Mutations in a minibinder against the ATP synthase epsilon chain

The target, the ATP synthase epsilon chain from Alphaproteobacteria, had the sequence: MIPYSYACTFATPFHSQALEGLSMVVLPGIEGKIGVLPRHAPLAVKLRSGIVSLHKKGGLWRHYFVWGGLASIDQEGCQIFTETFTLLDELDPLVLAEDLERYHNDLAGVTIEDERRAIDYKIAIAEAMIQAIKEHRRNGNGQDKTT

The starting design, a helical minibinder of 94 residues, had the sequence: MSELQSQFRYLERLIDAFLNPPDFEAIAERLKKEIRRAERLARRVDLEAVRSVVDFGRRYLENGSPENMREYIRELLDYVREALEVLEEEEEEQ

In silico complex, binder last:
């Protein structure tokens, strides 16, 4: 019996990571979560910033944060085109809060519009990461269920 | 190597992912963004294959429409793949 395999590739302009051997990928679609399985029909999905969940046959395996993007789905897997992706477990909400404070302080001294937009972008991503961590913990998927 | 090579691989993957089935509405805004990034990274590169991607990509930014997007996108993909082969040869010679 050939094992069923579904793949998920995260791609940014600077790097990519392909993950194989998946049983399901749950995507944060603009219109709601969408679960995709091996042999899924071709589909394009616009993504909001949020959590991509990767499942293997043993169950839920990993969560990635993505800053929006576009997913191309087909029978062999999905490809997620995004500006940034990272393992959710690598994000620390305390560090993100410190980053936000620093970004807001940096804004106070900026007079050039391009620099302001760059800082605003970082703020938006950090806030979305914090929100994703909160949603993840509220759903009981983290180890910290009793806080 | 090089941010340009990485950007062209990203363009190739992006275009290829949406050609079958074609979903030009889904890709349109992202493609324009990534073409503009490729133009910036290619500014000082004097290779004909790279210049072809930039010149053709600029025409897409100016003239792309639902009626002709399929032709533009497939032709752009061909240019990008040719440029990647040239860039890989340059890297191997270094």
């Amino acid at each position: 019996m050939i094992p069923y395999s579904y793949a998920c590739t995260f791609a940014t302009p600077f790097h990519s990571q392909a993950l194989e051997g998946l049983s399901m990928v749950v995507l944060p679609g603009i219109e709601g979560k969408i679960g995709v399985l091996p042999r899924h029909a071709p589909l394009a999905v616009k993504l909001r910033s949020g959590i991509v969940s990767l499942h293997k046959k043993g169950g839920l395996w990993r969560h990635y944060f993505v800053w929006g993007g576009l997913a191309s789905i087909d029978q062999e897997g999905c490809q997620i085109f995004t500006e940034t992706f990272t393992l959710l477990d690598e994000l620390d909400p305390l560090v993100l809060a410190e980053d936000l404070e620093r970004y807001h302080n940096d804004l106070a001294g900026v007079t050039i519009e391009d620099e302001r937009r760059a800082i605003d972008y970082k703020i938006a991503i950090a806030e979305a990461m914090i929100q994703a961590i909160k949603e993840h913990r509220r759903n009981g998927n983290g180890q910290d269920k009793t806080t | 190597m090089s941010e340009l090579q990485s950007q062209f691989r990203y363009l190739e993957r992006l275009i290829d992912a949406f050609l079958n089935p074609p979903d030009f509405e889904a890709i349109a805004e992202r493609l324009k963004k990534e073409i503009r990034r490729a133009e910036r990274l290619a500014r000082r590169v004097d290779l004909e294959a790279v210049r072809s991607v930039v010149d053709f990509g600029r025409r897409y930014l100016e003239n792309g429409s639902p009626e002709n997007m399929r032709e533009y996108i497939r032709e752009l993909l061909d240019y990008v793949r040719e440029a990647l082969e040239v860039l890989e040869e340059e890297e191997e010679e270094q």

The site lay mainly on the target's strands, where Ala44, Leu70 and Phe81 formed a nonpolar surface beside Ser72. Loops supplied Pro13, Phe14, Pro42 and the acidic Glu83. The binder met it with its first two helices and the loop between them. All structures were modelled, and every effect on binding is a prediction drawn from them rather than a measurement.

Mutant 1. Valine replaced both Ala17 and Phe18, and leucine replaced Arg37. Ala17 had touched target Phe81 and made a backbone hydrogen bond to Ser72; Phe18 had rested on target Ala44, Leu70, Ser72 and Phe81; Arg37 had touched target Pro13 and paired with Glu83. With these mutations, predicted affinity fell sharply. No reliable binding arrangement emerged. Losing a large ring and a salt bridge together was a plausible cause.

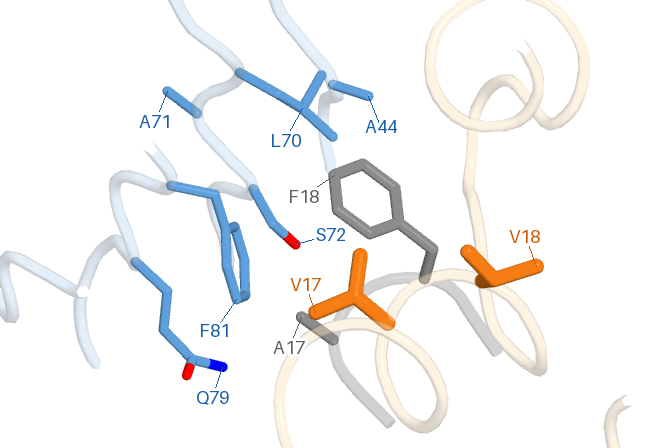
Valine in place of Ala17 and Phe18 near target Ala44, Leu70, Ser72 and Phe81, with old side chains gray, new ones orange and target residues blue. Dashes in these pictures mark polar contacts in a single prediction; the text follows the consensus of the predictions, so the two can differ.

Mutant 2. The starting design received tryptophan in place of Tyr10, tyrosine in place of Phe18 and leucine in place of Ala26. Tyr10 had covered target Ala11, Thr12, Pro13 and Phe81, Phe18 the nonpolar surface, and Ala26 had grazed target Ala44, Lys46 and Leu70. The mutations compromised predicted affinity. The binder's placement became uncertain. All three side chains grew, so crowding was possible, but none could be singled out.

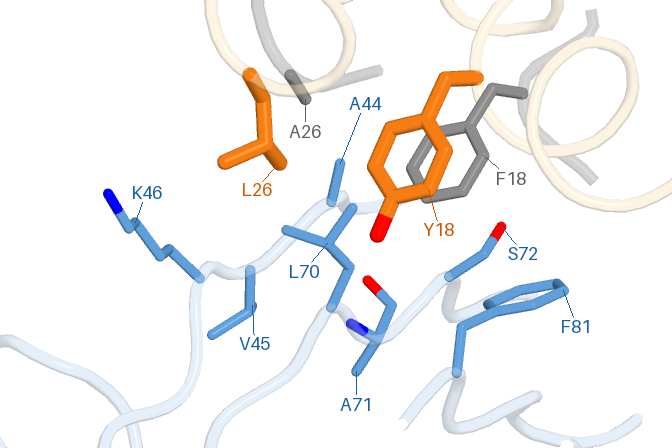
Tyrosine in place of Phe18 and leucine in place of Ala26, near target Ala44, Lys46, Leu70 and Phe81.

Mutant 3. Valine alone was put in place of Phe18, the first-helix ring lying against target Ala44, Leu70, Ser72 and Phe81. The computed result was a regression from the best design so far. The complex could not be modelled with confidence. Here the loss belonged to one position, probably because short, branched valine could not span the same surface and was less suited to a helix.

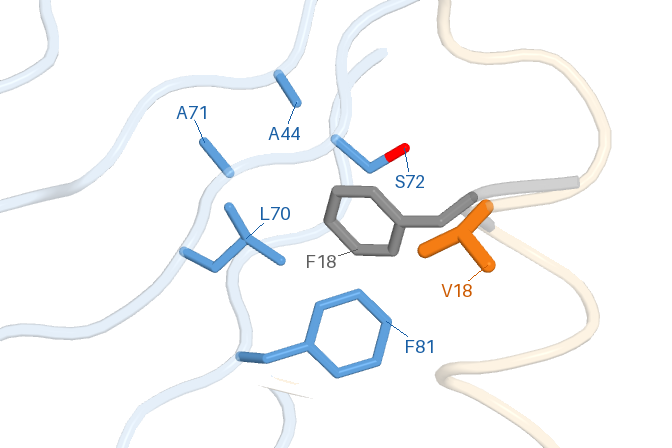
Valine in place of Phe18, near target Ala44, Leu70, Ser72 and Phe81.

Mutant 4. Arginine replaced Glu3, which had touched target Phe14, and phenylalanine replaced Lys33, which had formed a salt bridge with target Glu83. By the model's reckoning, this was a stronger binder than the best design so far, and both mutations were carried forward. Arg3 still lay against Phe14, while Phe33 only brushed Glu83. Arginine may have suited the aromatic ring better than glutamate did, although the contacts did not establish which mutation helped.

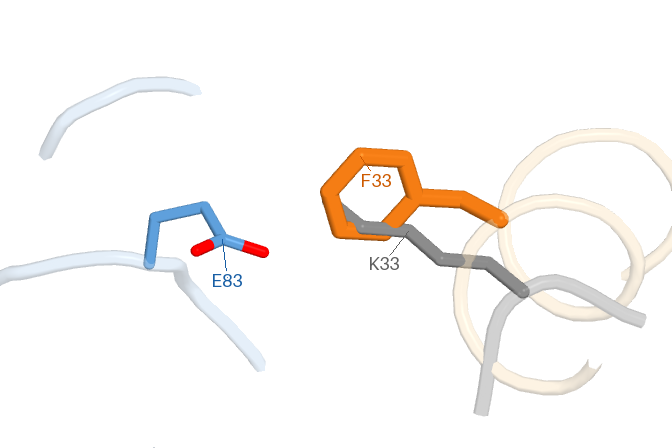
Phenylalanine in place of Lys33, near target Glu83.

Mutant 5. Phenylalanine replaced Tyr10, glutamine replaced Arg13 and glutamate replaced Arg30. Tyr10 had covered the patch around target Pro13, Arg13 had leaned on target Phe81, and Arg30 had touched target Leu70 and paired with Glu83. This mutant was predicted to be a much weaker binder than the best design so far. It had no dependable position on the target. Removing two positive charges from the face presented to Glu83 may have contributed, but the effects were inseparable.

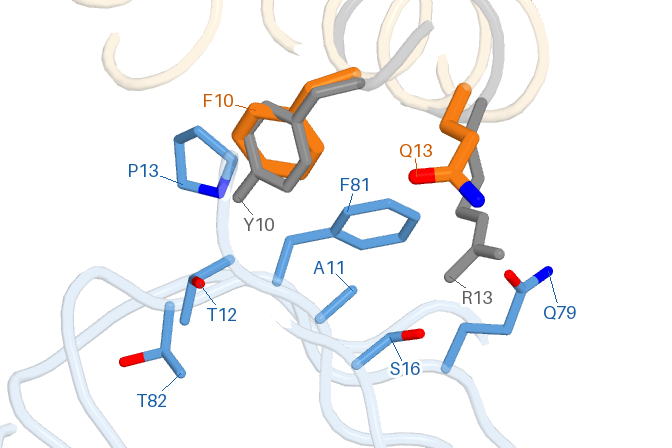
Phenylalanine in place of Tyr10 and glutamine in place of Arg13, laid onto the earlier design's pose near target Ala11, Pro13, Gln79 and Phe81.

Mutant 6. Tyrosine was put in place of Phe18, which now also touched target Ala71, and glutamine in place of Phe33, which had skimmed target Glu83. Next to the best design so far, the mutant was expected to bind far worse. Its docking was unresolved. Tyrosine's hydroxyl might have been poorly accommodated on the nonpolar surface, an idea consistent with mutant 2, although neither tested it alone.

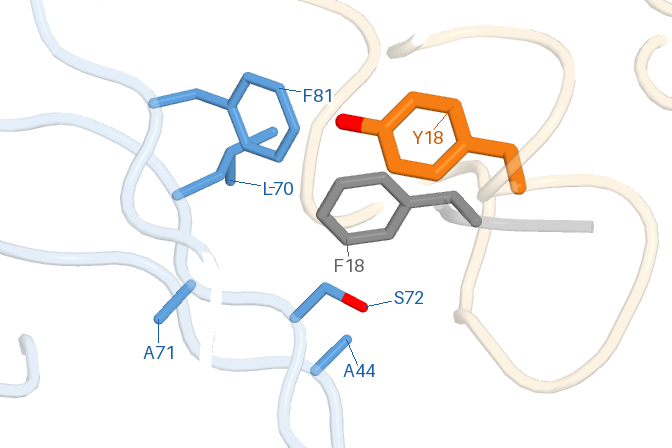
Tyrosine in place of Phe18, laid onto the earlier design's pose near target Ala44, Leu70, Ser72 and Phe81.

Mutant 7. Glutamate replaced Arg13, which had rested on target Phe81, and glutamine replaced Glu34, whose charge had sat near the like charge of target Glu83. With these mutations, computed affinity dropped steeply. No trustworthy complex was obtained. Neutralizing Glu34 should have eased repulsion, so suspicion fell on losing the long side chain of Arg13, as also happened in mutant 5.

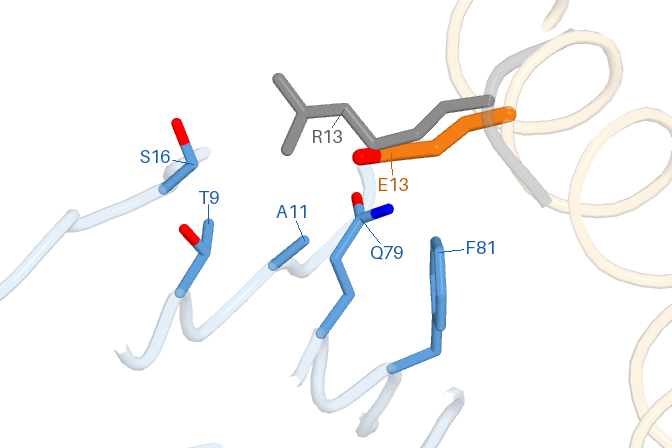
Glutamate in place of Arg13, laid onto the earlier design's pose near target Ala11, Gln79 and Phe81.

Mutant 8. Phenylalanine replaced Arg3, valine replaced Leu14 and glycine replaced Ala26. The old residues had touched target Phe14, Phe81 and the edge of the Ala44 patch, respectively. The mutations severely compromised predicted affinity. The binder's position was left in doubt. Valine offered less reach toward Phe81, and both it and glycine may have weakened their helices.

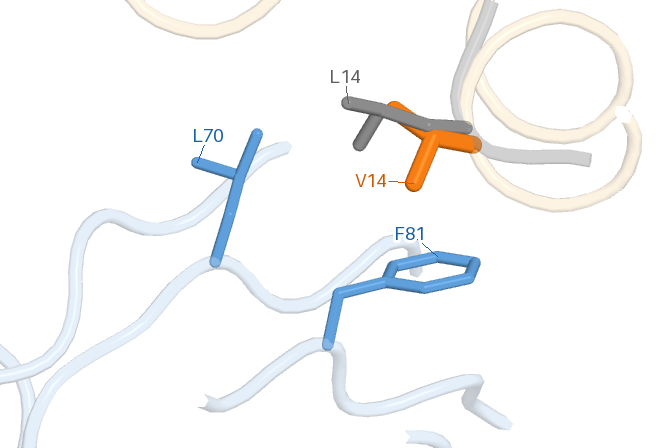
Valine in place of Leu14, near target Leu70 and Phe81.

Mutant 9. Phenylalanine replaced Tyr10, leucine replaced Pro21 and glutamine replaced Ala26. Tyr10 had covered target Ala11, Thr12, Pro13 and Phe81; Pro21, in the binder's loop, had touched target Pro42; Ala26 had made only glancing contacts. The computed result was an improvement on the best design so far, and all three mutations were retained. Phe10 kept the same partners, suggesting that the hydroxyl was dispensable. Leu21 reached target Ala44 and Ser72 as well as Pro42, while Gln26 lightly touched Ala44 and Lys46. The broader packing of Leu21 was a plausible explanation, though it was not isolated.

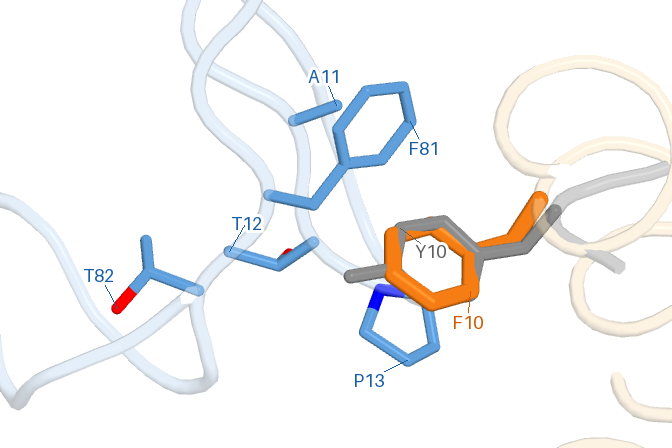
Phenylalanine in place of Tyr10, near target Ala11, Thr12, Pro13 and Phe81.

Mutant 10. Aspartate was put in place of the binder's Tyr72, a fourth-helix residue with no persistent target contact. By the model's reckoning, the mutant bound more strongly than the best design so far, which it succeeded. Asp72 made no lasting contact either, but the binder's Gln26 gained a hydrogen bond to the backbone of target Ala44. The effect was presumably indirect, perhaps a small adjustment of the helices.

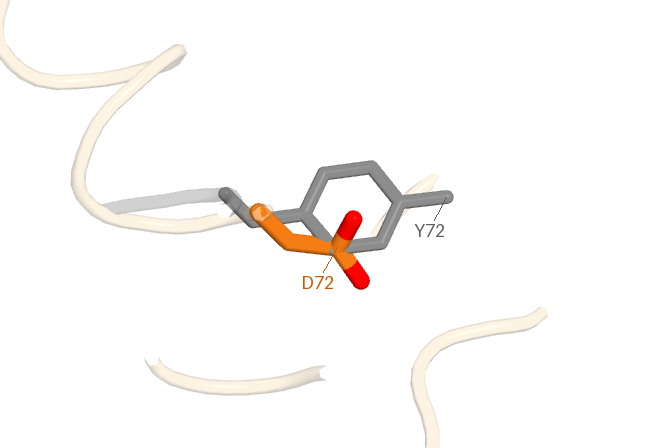
Aspartate in place of the binder's Tyr72, with no target residue close enough to be drawn.

Mutant 11. Leucine replaced Gln7, which had grazed target Pro13, and aspartate replaced Arg30, which had touched target Leu70 and paired with Glu83. This mutant was predicted to be a far weaker binder than the best design so far. Leu7 still only grazed Pro13. Asp30 kept the Leu70 contact but made no salt bridge, and Gln26 lost its hydrogen bond to Ala44. These uncompensated polar losses may have explained the decline.

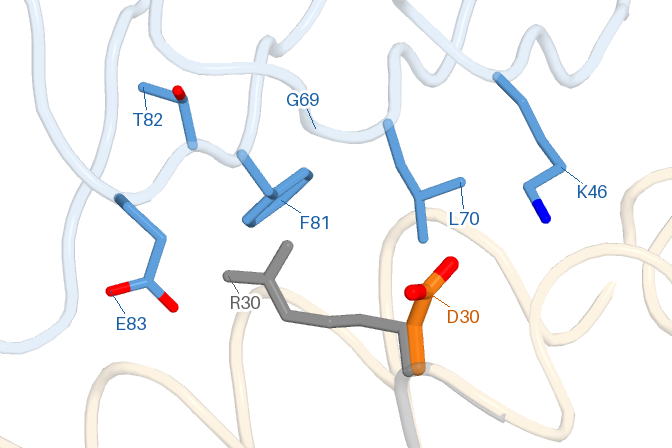
Aspartate in place of Arg30, near target Lys46, Leu70 and Glu83.

Mutant 12. Proline replaced Glu29, which had made no sustained target contact, and leucine replaced Arg37, a salt-bridge partner of target Glu83. Next to the best design so far, the mutant was expected to bind worse. Neither new residue held a target contact, and Gln26 lost both its packing and its hydrogen bond with Ala44. Proline may have distorted the second helix, and leucine could not replace the charge pair.

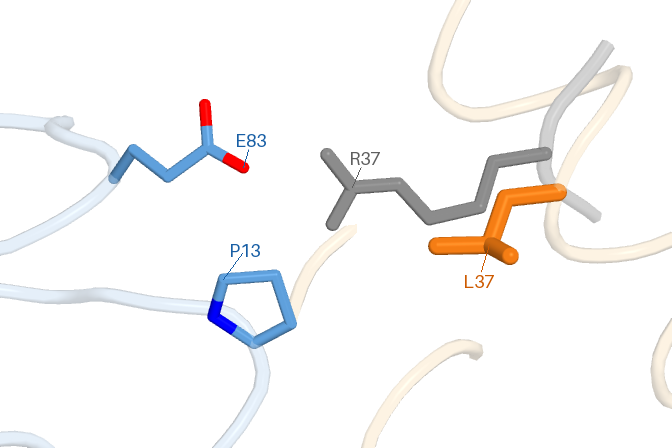
Leucine in place of Arg37, near target Pro13 and Glu83.

Mutant 13. Aspartate again replaced Arg30, the neighbour of target Leu70 and Glu83, now with lysine in place of the binder's Tyr79, which had no regular target contact. With these mutations, predicted affinity stayed about where it was, and they were not adopted. Lys79 did not engage the target. Asp30 touched Leu70 and formed a salt bridge with target Lys46, perhaps offsetting the one lost with Glu83. Aspartate here was therefore not sufficient in itself to explain mutant 11.

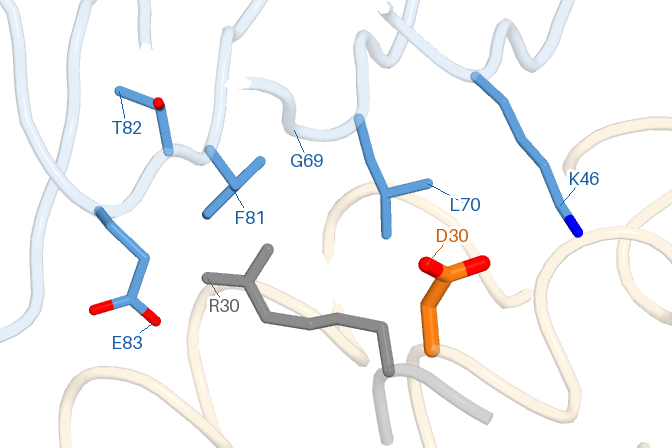
Aspartate in place of Arg30, beside target Lys46, Leu70 and Glu83.

Mutant 14. Phenylalanine replaced Leu14, lysine replaced Ala17 and aspartate replaced Glu62. Leu14 and Ala17 had both touched target Phe81, with Ala17 also bonded to Ser72, while Glu62 had no stable target contact. The mutations greatly reduced predicted affinity. Yet the binder's Phe14 added contact with target Leu70, Lys17 kept the old contacts and reached target Gln79, and the binder's Ser6 met target Phe14. Asp62 stayed off the interface. The contacts did not explain the loss, although crowding around Phe81 was conceivable.

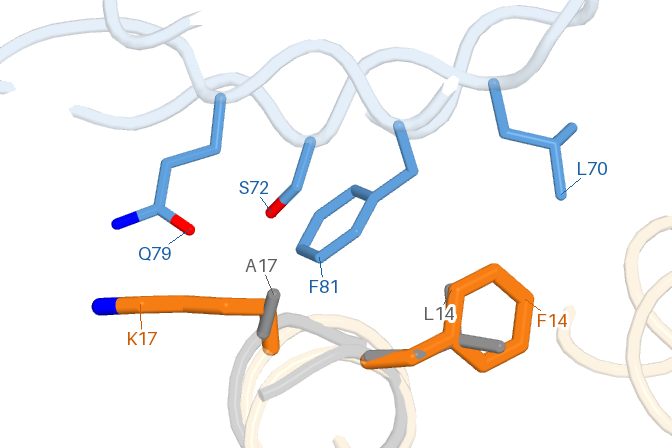
Lysine in place of Ala17 and phenylalanine in place of Leu14, near target Leu70, Ser72, Gln79 and Phe81.

Mutant 15. Glutamate replaced Phe10, which had covered target Ala11, Thr12, Pro13 and Phe81, and lysine replaced Ala17, which had adjoined target Ser72 and Phe81. The computed result was a large regression from the best design so far. No convincing bound arrangement was found. Exchanging a ring for a charge on a largely nonpolar patch was probably costly, though Lys17 may have shared responsibility.

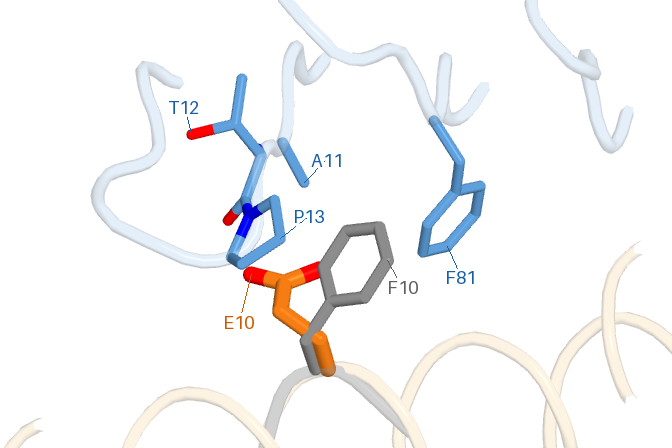
Glutamate in place of Phe10, laid onto the earlier design's pose near target Ala11, Thr12, Pro13 and Phe81.

The best design overall was mutant 10, which differed from the start by Arg3, Phe10, Leu21, Gln26, Phe33 and Asp72. It had a confidently modelled interface and was predicted to bind far better than the starting design.

Its sequence was: MSRLQSQFRFLERLIDAFLNLPDFEQIAERLKFEIRRAERLARRVDLEAVRSVVDFGRRYLENGSPENMREDIRELLDYVREALEVLEEEEEEQ

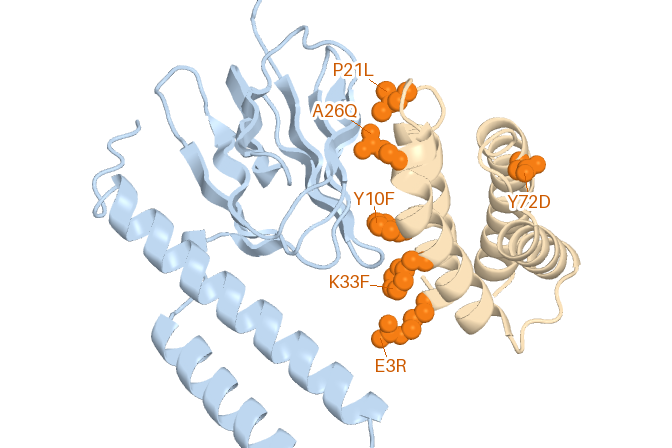
The whole final complex, with the target pale blue, the binder pale orange and the side chains that differ from the start as orange spheres.

The predictions favored a binder that surrounded target Phe81 with phenylalanines at positions 10 and 18, leucine at 14, the long arginine at 13 and a small alanine at 17, whose backbone bonded to target Ser72. Of these, only Phe18 was tested alone. Nearby, they favored Leu21 against target Pro42 and Ala44, Gln26 bonded to the Ala44 backbone, and Ile27 on target Leu70. Arg30 and Arg37 complemented target Glu83, although position 30 could accept aspartate when it paired with target Lys46. The models argued against shrinking Phe18 and, less directly, against a hydroxyl there, a charge at 10, bulkier residues at 14 and 17, shorter ones at 13 and 14, and proline within the second helix.